Biochemist: Our starting design is an antibody Fv against single-stranded DNA-binding protein 1 from Clostridium.

Target, possibly one domain of the protein: MNKILLIGRMTKNPSIKQIETTGNNRCNFTIAVNRRVRNTNGENEADFIPVTVWGKTAENVARYMKKGYLVGVSGRLQVRTYQDVDGNRKYITEVVGEEVQFLETKKEAV

Starting design: VH: EVQLQQSGPELVKPGASVKMSCKASGYTFTLLVIHWVKQKPGQGLEWIGYIVPAIGFTKYNEKFKGKATLTSDKSSSTAYMELSSLTSEDSAVYYCARIGFTSYWGQGTLVTVSA VL: DIVMTQSPATLSVTPGDRVSLSCRASQSIGIFLHWYRQKSHESPRLLIKYATESVSGIPSRFSGSGSGSDFTLSINSVEPEDVGVYYCQNLFGLPYTFGSGTKLEIK

How does it sit?

Structural biologist: Every structure and effect here comes from computational prediction, not measurement. Numbering is sequential along each chain; binder residues are marked heavy or light, and unmarked ones are the target's. Heavy L31, V33, I55 and F57 cover a largely hydrophobic surface including L5, I7, L70 and L103. Heavy F101 and light I31, Y50 and E53 gather around helix residue Y64, while light CDR3 follows the target's tail.

Biochemist: Tell me what heavy G100Q + light G30E does to affinity.

Structural biologist: Neither glycine makes steady contact, and predicted affinity stays about the same. Heavy Q100 hydrogen-bonds to the F102 backbone and light E30 forms a salt bridge with K66, perhaps offset by contacts lost elsewhere. The starting design remains the template, our best so far.

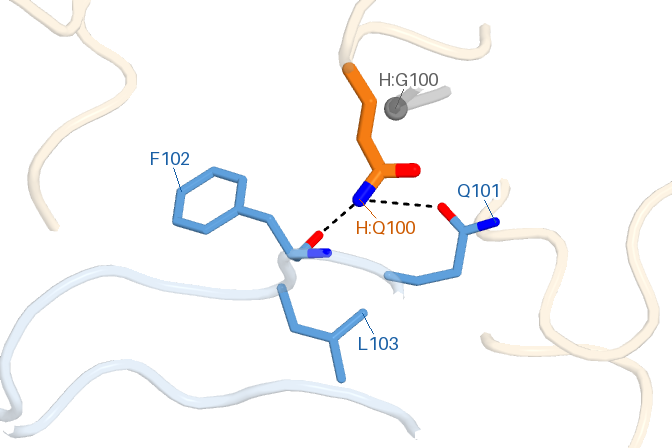
Heavy G100Q beside target Q101, F102 and L103, with the old side chain gray, the new orange and target residues blue. Only one of the repeated predictions is pictured each time, with dashes for its possible hydrogen bonds; only those that persist from model to model count as bonds in the text.

Biochemist: Does heavy F29G + light G30E compromise binding relative to the template?

Structural biologist: Heavy F29 touches M1 and bonds through its backbone to K3 and S74; light G30 has no steady partner. The prediction is an improvement, so this becomes the template. Light E30 again pairs with K66, heavy G29 only grazes E99, and heavy Y27 gains hydrogen bonds to E99 and Q101. Glycine may let the loop resettle against that strand.

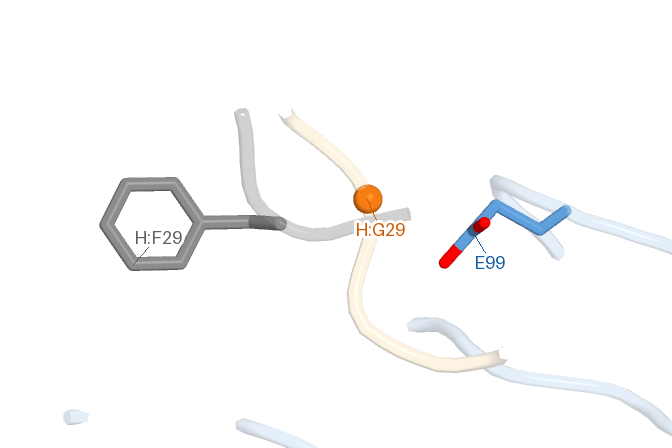
Heavy F29G near target E99, with the old binder laid onto the new pose.

Biochemist: Say we engineer in heavy V33A + heavy V52F + light E30I. Gain, loss, or no real change?

Structural biologist: Heavy V33 rests on Q101 and L103, heavy V52 brushes L103, and light E30 pairs with K66. A large predicted loss. No reliable pose emerges, so contacts cannot explain it.

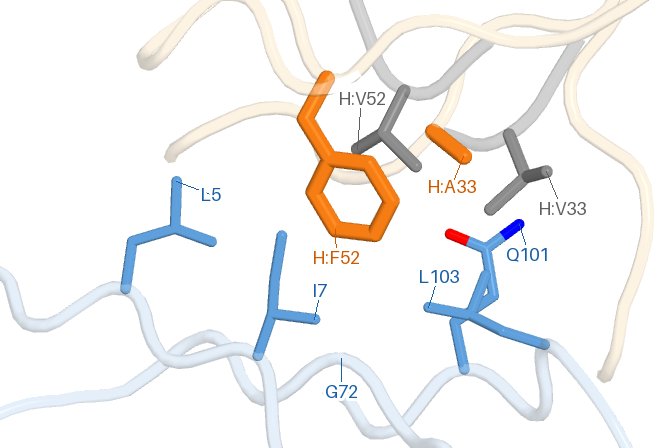
Heavy V52F + heavy V33A with target L5, I7, Q101 and L103.

Biochemist: What does heavy G29Y + light E53F do to affinity?

Structural biologist: Heavy G29 grazes E99, while light E53 salt-bridges R63 and hydrogen-bonds to Y64. Predicted affinity falls. Light F53 lies against both residues without those polar bonds, and heavy Y29 meets E99 while heavy Y27 loses its hydrogen bonds. Either mutation could be responsible.

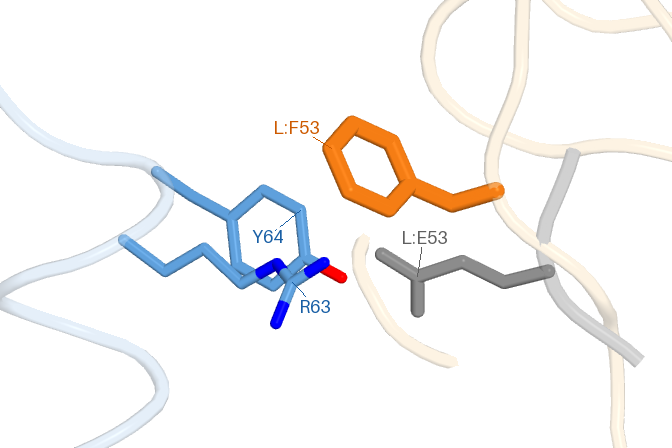
Light E53F beside target R63 and Y64.

Biochemist: Does heavy V33Y + light L94R compromise binding?

Structural biologist: Heavy V33 sits on Q101 and L103, and light L94 on E104. Yes, modelled binding weakens. Heavy Y33 bonds to the L103 backbone and light R94 pairs with E104, but heavy Y27 and heavy L31 lose their bonds to Q101. The bulkier side chains may displace that loop.

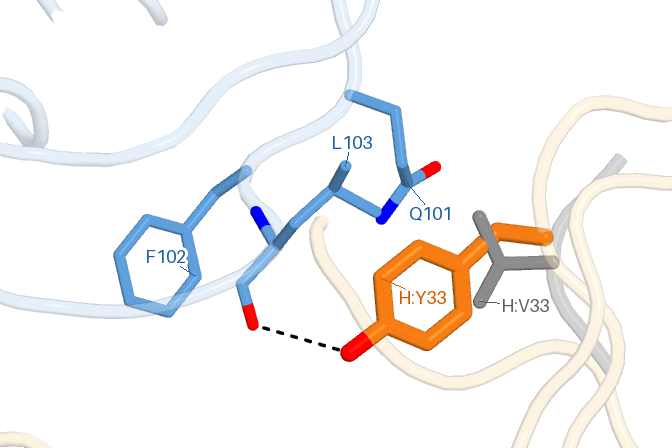
Heavy V33Y beside target Q101, F102 and L103.

Biochemist: Suppose we introduce heavy L31K + heavy F57Y. Gain, loss, or neither?

Structural biologist: Heavy L31 nestles against G72, V73, S74 and Q101; heavy F57 covers I7 and L70. A predicted loss. Heavy K31 shifts to L5, neighboring hydrogen bonds disappear, and heavy Y57 keeps only I7. A charged side chain probably fits the leucine's site poorly, though this trial doesn't isolate it.

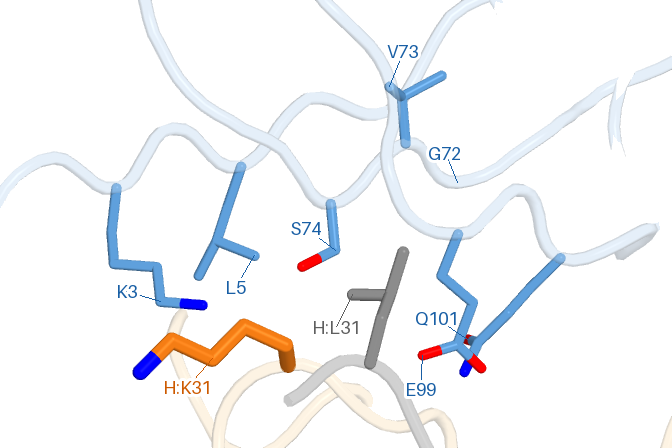
Heavy L31K with target L5, G72, V73, S74 and Q101.

Biochemist: Tell me how heavy G100Q + heavy F101Y + light F32Y affects affinity.

Structural biologist: Heavy G100 has no steady partner, heavy F101 touches N60, Y64 and M65, and light F32 touches Y69 and F102. Predicted affinity rises, giving a new template. Each new residue hydrogen-bonds to target backbone: heavy Q100 at F102, heavy Y101 at V100, and light Y32 at Y64, with another bond to Y69. Adding polar groups while keeping aromatic packing plausibly helps, but no single mutation can take the credit.

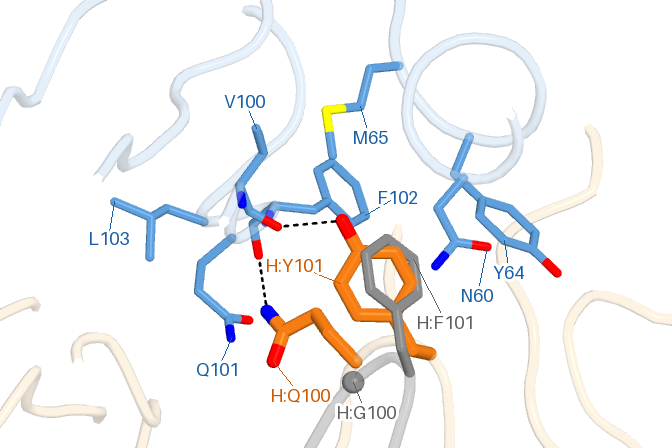
Heavy F101Y + heavy G100Q with target N60, Y64, M65, V100 and F102.

Biochemist: Is binding compromised by light I31F + light Y96W?

Structural biologist: Light I31 now lacks steady contact, and light Y96 bonds to the L103 backbone. No, predicted binding improves, and both mutations enter the template. Light F31 packs against Y64, whereas light W96 only skims L103. The added aromatic contact may outweigh the lost hydrogen bond.

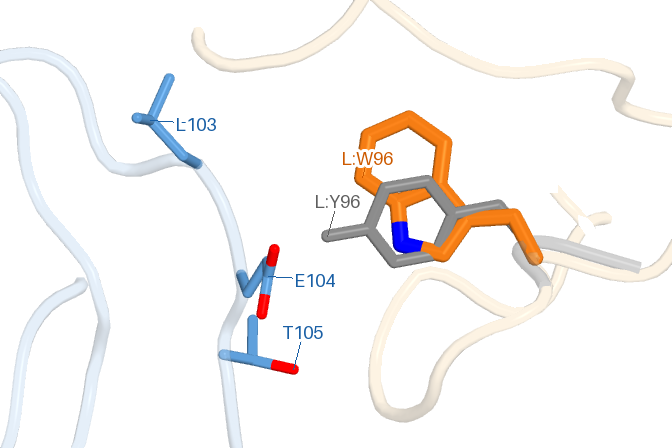
Light Y96W near target L103, E104 and T105.

Biochemist: Say we add heavy F57Y + heavy T102D. Gain, loss, or no real change?

Structural biologist: Heavy F57 covers I7, L70 and L103; heavy T102 makes no lasting contact. No real change is predicted. Heavy Y57 retains I7 and L70, and heavy D102 finds no partner, so the ring seems to do much the same job.

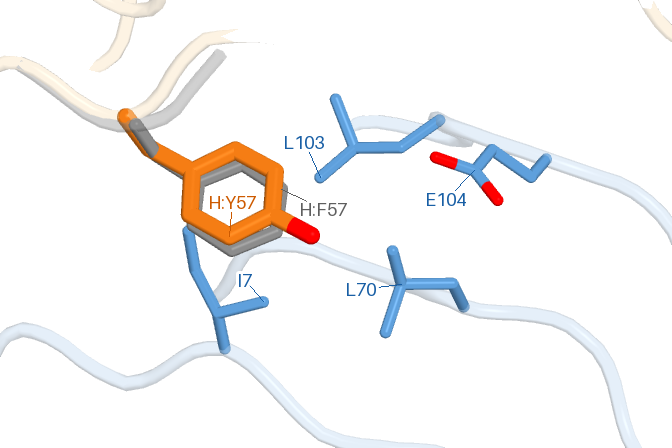
Heavy F57Y with target I7, L70 and L103.

Biochemist: What happens to affinity with heavy T102D + light F92Y?

Structural biologist: Heavy T102 is unengaged, while light F92 leans on K106 and bonds through its backbone to T105. Computed affinity stays about level. Light Y92 loses the K106 contact but keeps the backbone bond, which presumably depends little on the side chain.

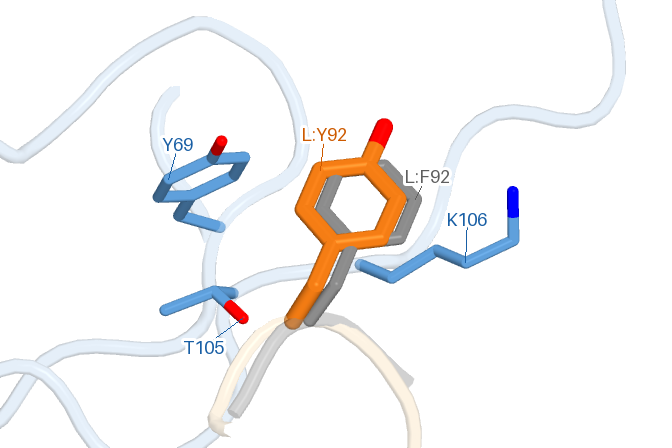
Light F92Y near target Y69, T105 and K106.

Biochemist: Does heavy K59H + heavy Y101D compromise binding?

Structural biologist: Heavy K59 salt-bridges E104; heavy Y101 touches N60, Y64, M65 and F102 and bonds to V100. No, it roughly matches the template in the prediction. Heavy H59 hydrogen-bonds to E104, but heavy D101 hardly reaches N60 and Y64. The contacts don't explain why losing that ring is tolerated.

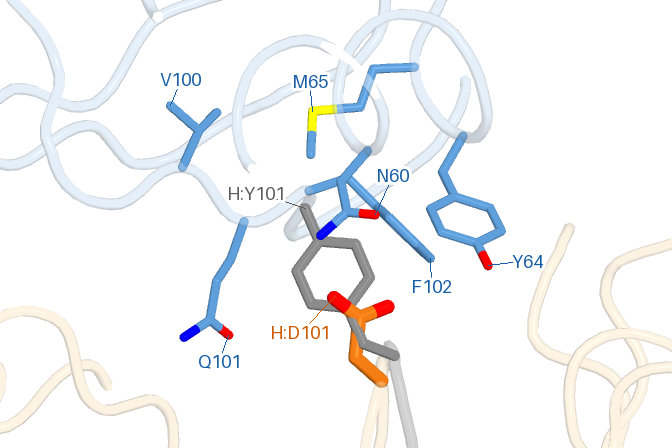
Heavy Y101D with target N60, Y64, M65 and V100.

Biochemist: And if we build in heavy K59R + heavy Y101V, is it gain, loss, or neither?

Structural biologist: We start from the same E104 salt bridge and the same ring against the helix. No real change in predicted binding. Heavy R59 keeps the bridge, though near the like charge of R9, and heavy V101 has no steady contact. The tyrosine seems less essential than its contacts suggest.

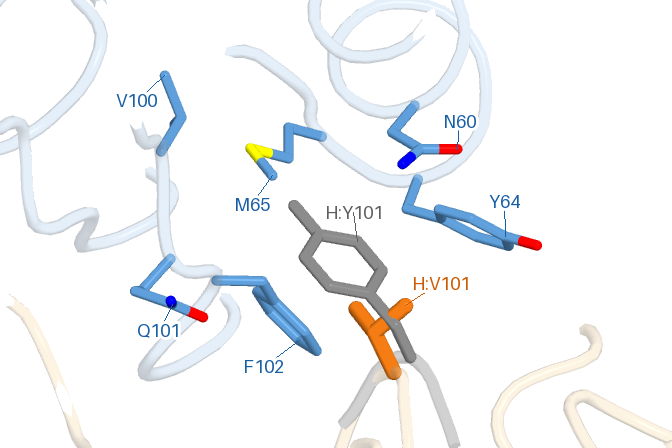
Heavy Y101V with target N60, Y64, M65 and F102.

Biochemist: Tell me what heavy L31D + light Y50L does to affinity.

Structural biologist: Heavy L31 lies against G72, V73, S74, E99 and Q101, and light Y50 against Y64 and F102. It lowers predicted affinity. Heavy D31 disengages, heavy Y27 loses its hydrogen bonds, and light L50 keeps only Y64. Aspartate offers little packing surface and may be repelled by E99, though the light mutation could contribute.

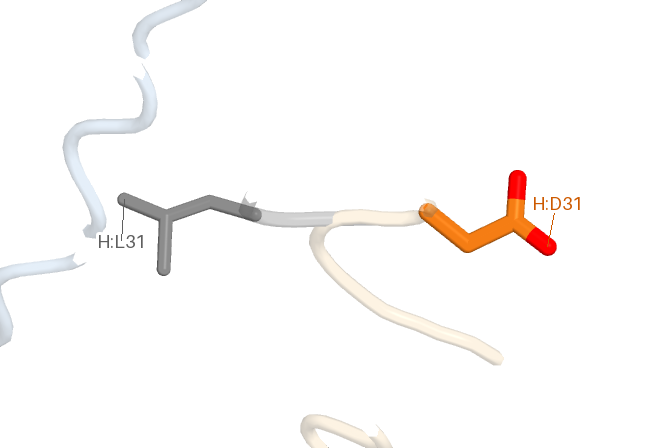
Heavy L31D, with the old binder laid onto the new pose and no target residue drawn.

Biochemist: Would heavy P53V + heavy F57Y + light G93S compromise binding?

Structural biologist: Heavy P53 has no steady partner, heavy F57 covers I7, L70 and L103, and light G93 brushes T105. No, expected binding is about equal. Heavy V53 and light S93 remain peripheral, and heavy Y57 keeps just I7, suggesting some latitude on this patch.

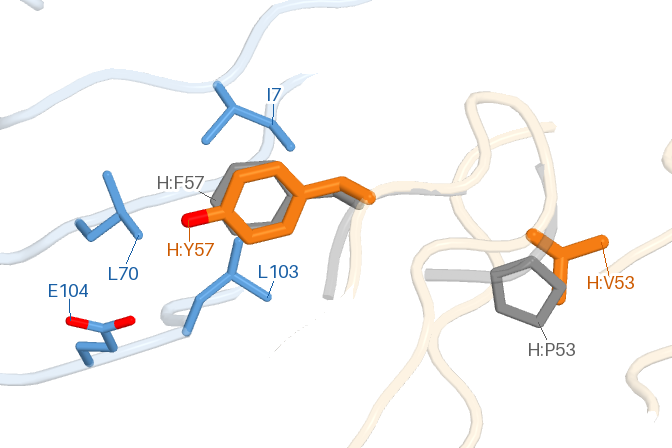
Heavy F57Y + heavy P53V with target I7, L70 and L103.

Biochemist: Say we engineer in heavy G29Y + heavy F57I. Gain, loss, or no real change?

Structural biologist: Heavy G29 grazes E99, and heavy F57 covers that same hydrophobic patch. No real change is computed. Heavy Y29 also just grazes E99, and heavy I57 holds I7, which may suffice. Tolerance of heavy G29Y here points toward light E53F in the earlier loss, although the template differs.

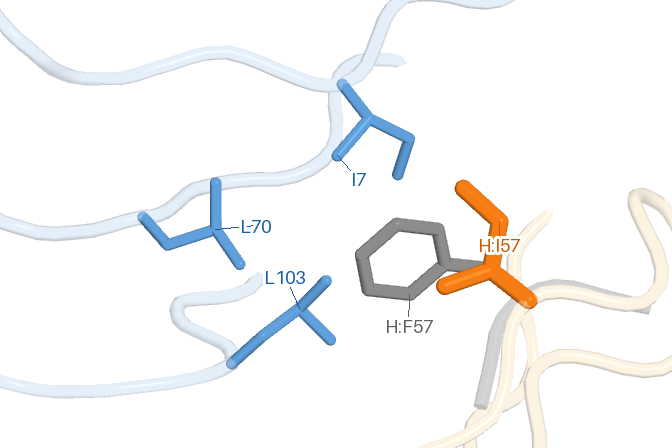
Heavy F57I beside target I7, L70 and L103.

Biochemist: How does affinity respond to heavy Y27I + light Y50N?

Structural biologist: Heavy Y27 hydrogen-bonds to E99 and Q101; light Y50 rests on Y64 and F102. Predicted affinity drops. Heavy I27 loses steady contact, while light N50 touches and bonds to Y64 but misses F102. Losing either tyrosine's reach could account for it.

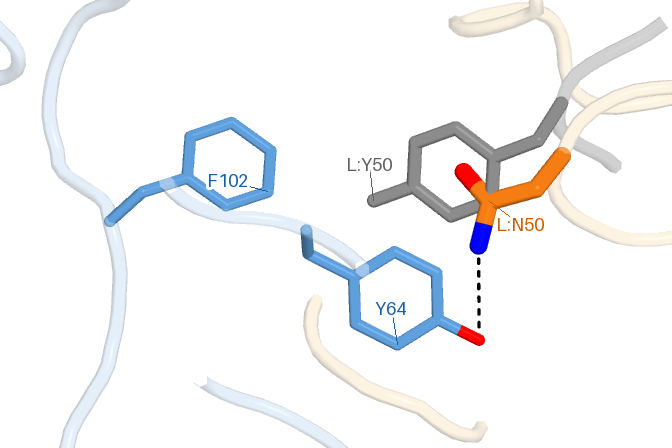
Light Y50N beside target Y64 and F102.

Biochemist: Does light Y50M + light E53Y compromise binding?

Structural biologist: Light Y50 touches Y64 and F102, and light E53 bonds to R63 and Y64. Yes, predicted binding suffers. Light M50 keeps both partners, but light Y53 scarcely meets R63. The lost salt bridge and hydrogen bond are the likelier cause, echoing light E53F.

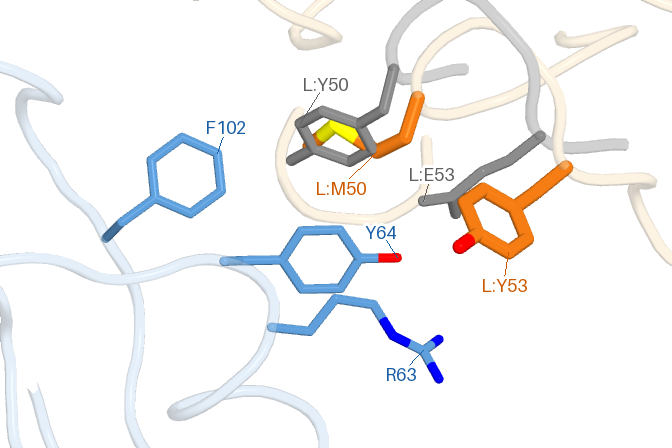
Light Y50M + light E53Y with target R63, Y64 and F102.

Biochemist: Which design is best overall?

Structural biologist: The one carrying heavy F29G + G100Q + F101Y and light G30E + I31F + F32Y + Y96W. It is predicted to bind far better than the start, with moderate confidence in its interface.

Final design: VH: EVQLQQSGPELVKPGASVKMSCKASGYTGTLLVIHWVKQKPGQGLEWIGYIVPAIGFTKYNEKFKGKATLTSDKSSSTAYMELSSLTSEDSAVYYCARIQYTSYWGQGTLVTVSA VL: DIVMTQSPATLSVTPGDRVSLSCRASQSIEFYLHWYRQKSHESPRLLIKYATESVSGIPSRFSGSGSGSDFTLSINSVEPEDVGVYYCQNLFGLPWTFGSGTKLEIK

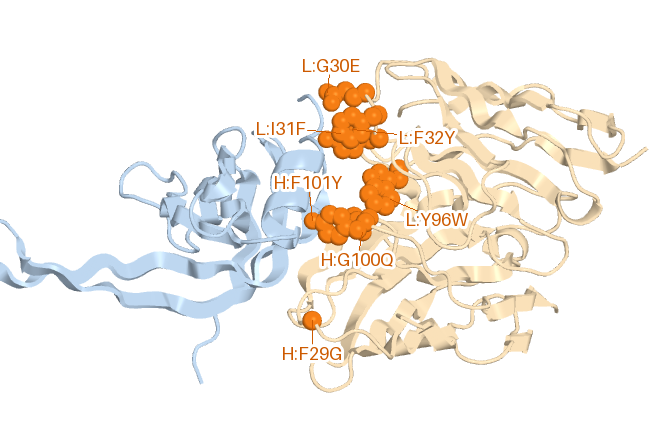
The whole final complex, target pale blue and binder pale orange, with side chains that differ from the start as orange spheres.

Biochemist: So what does this target want from a binder?

Structural biologist: The mutations come in groups, so individual roles are inferred. Along the strands, the predictions favor a hydrophobic leucine at heavy 31, a compact valine at heavy 33, and tyrosine at heavy 27 bonding to E99 and Q101. Around the helix, they favor glutamates at light 53 and light 30, facing R63 and K66, and aromatics at light 31 and light 50 against Y64. They also favor side chains that hydrogen-bond to target backbone, like heavy Q100 and light Y32. Heavy 57, 59 and 101 appear more forgiving. The predictions argue against charge at heavy 31, bulk at heavy 33, and trading the light 53 acid for a ring.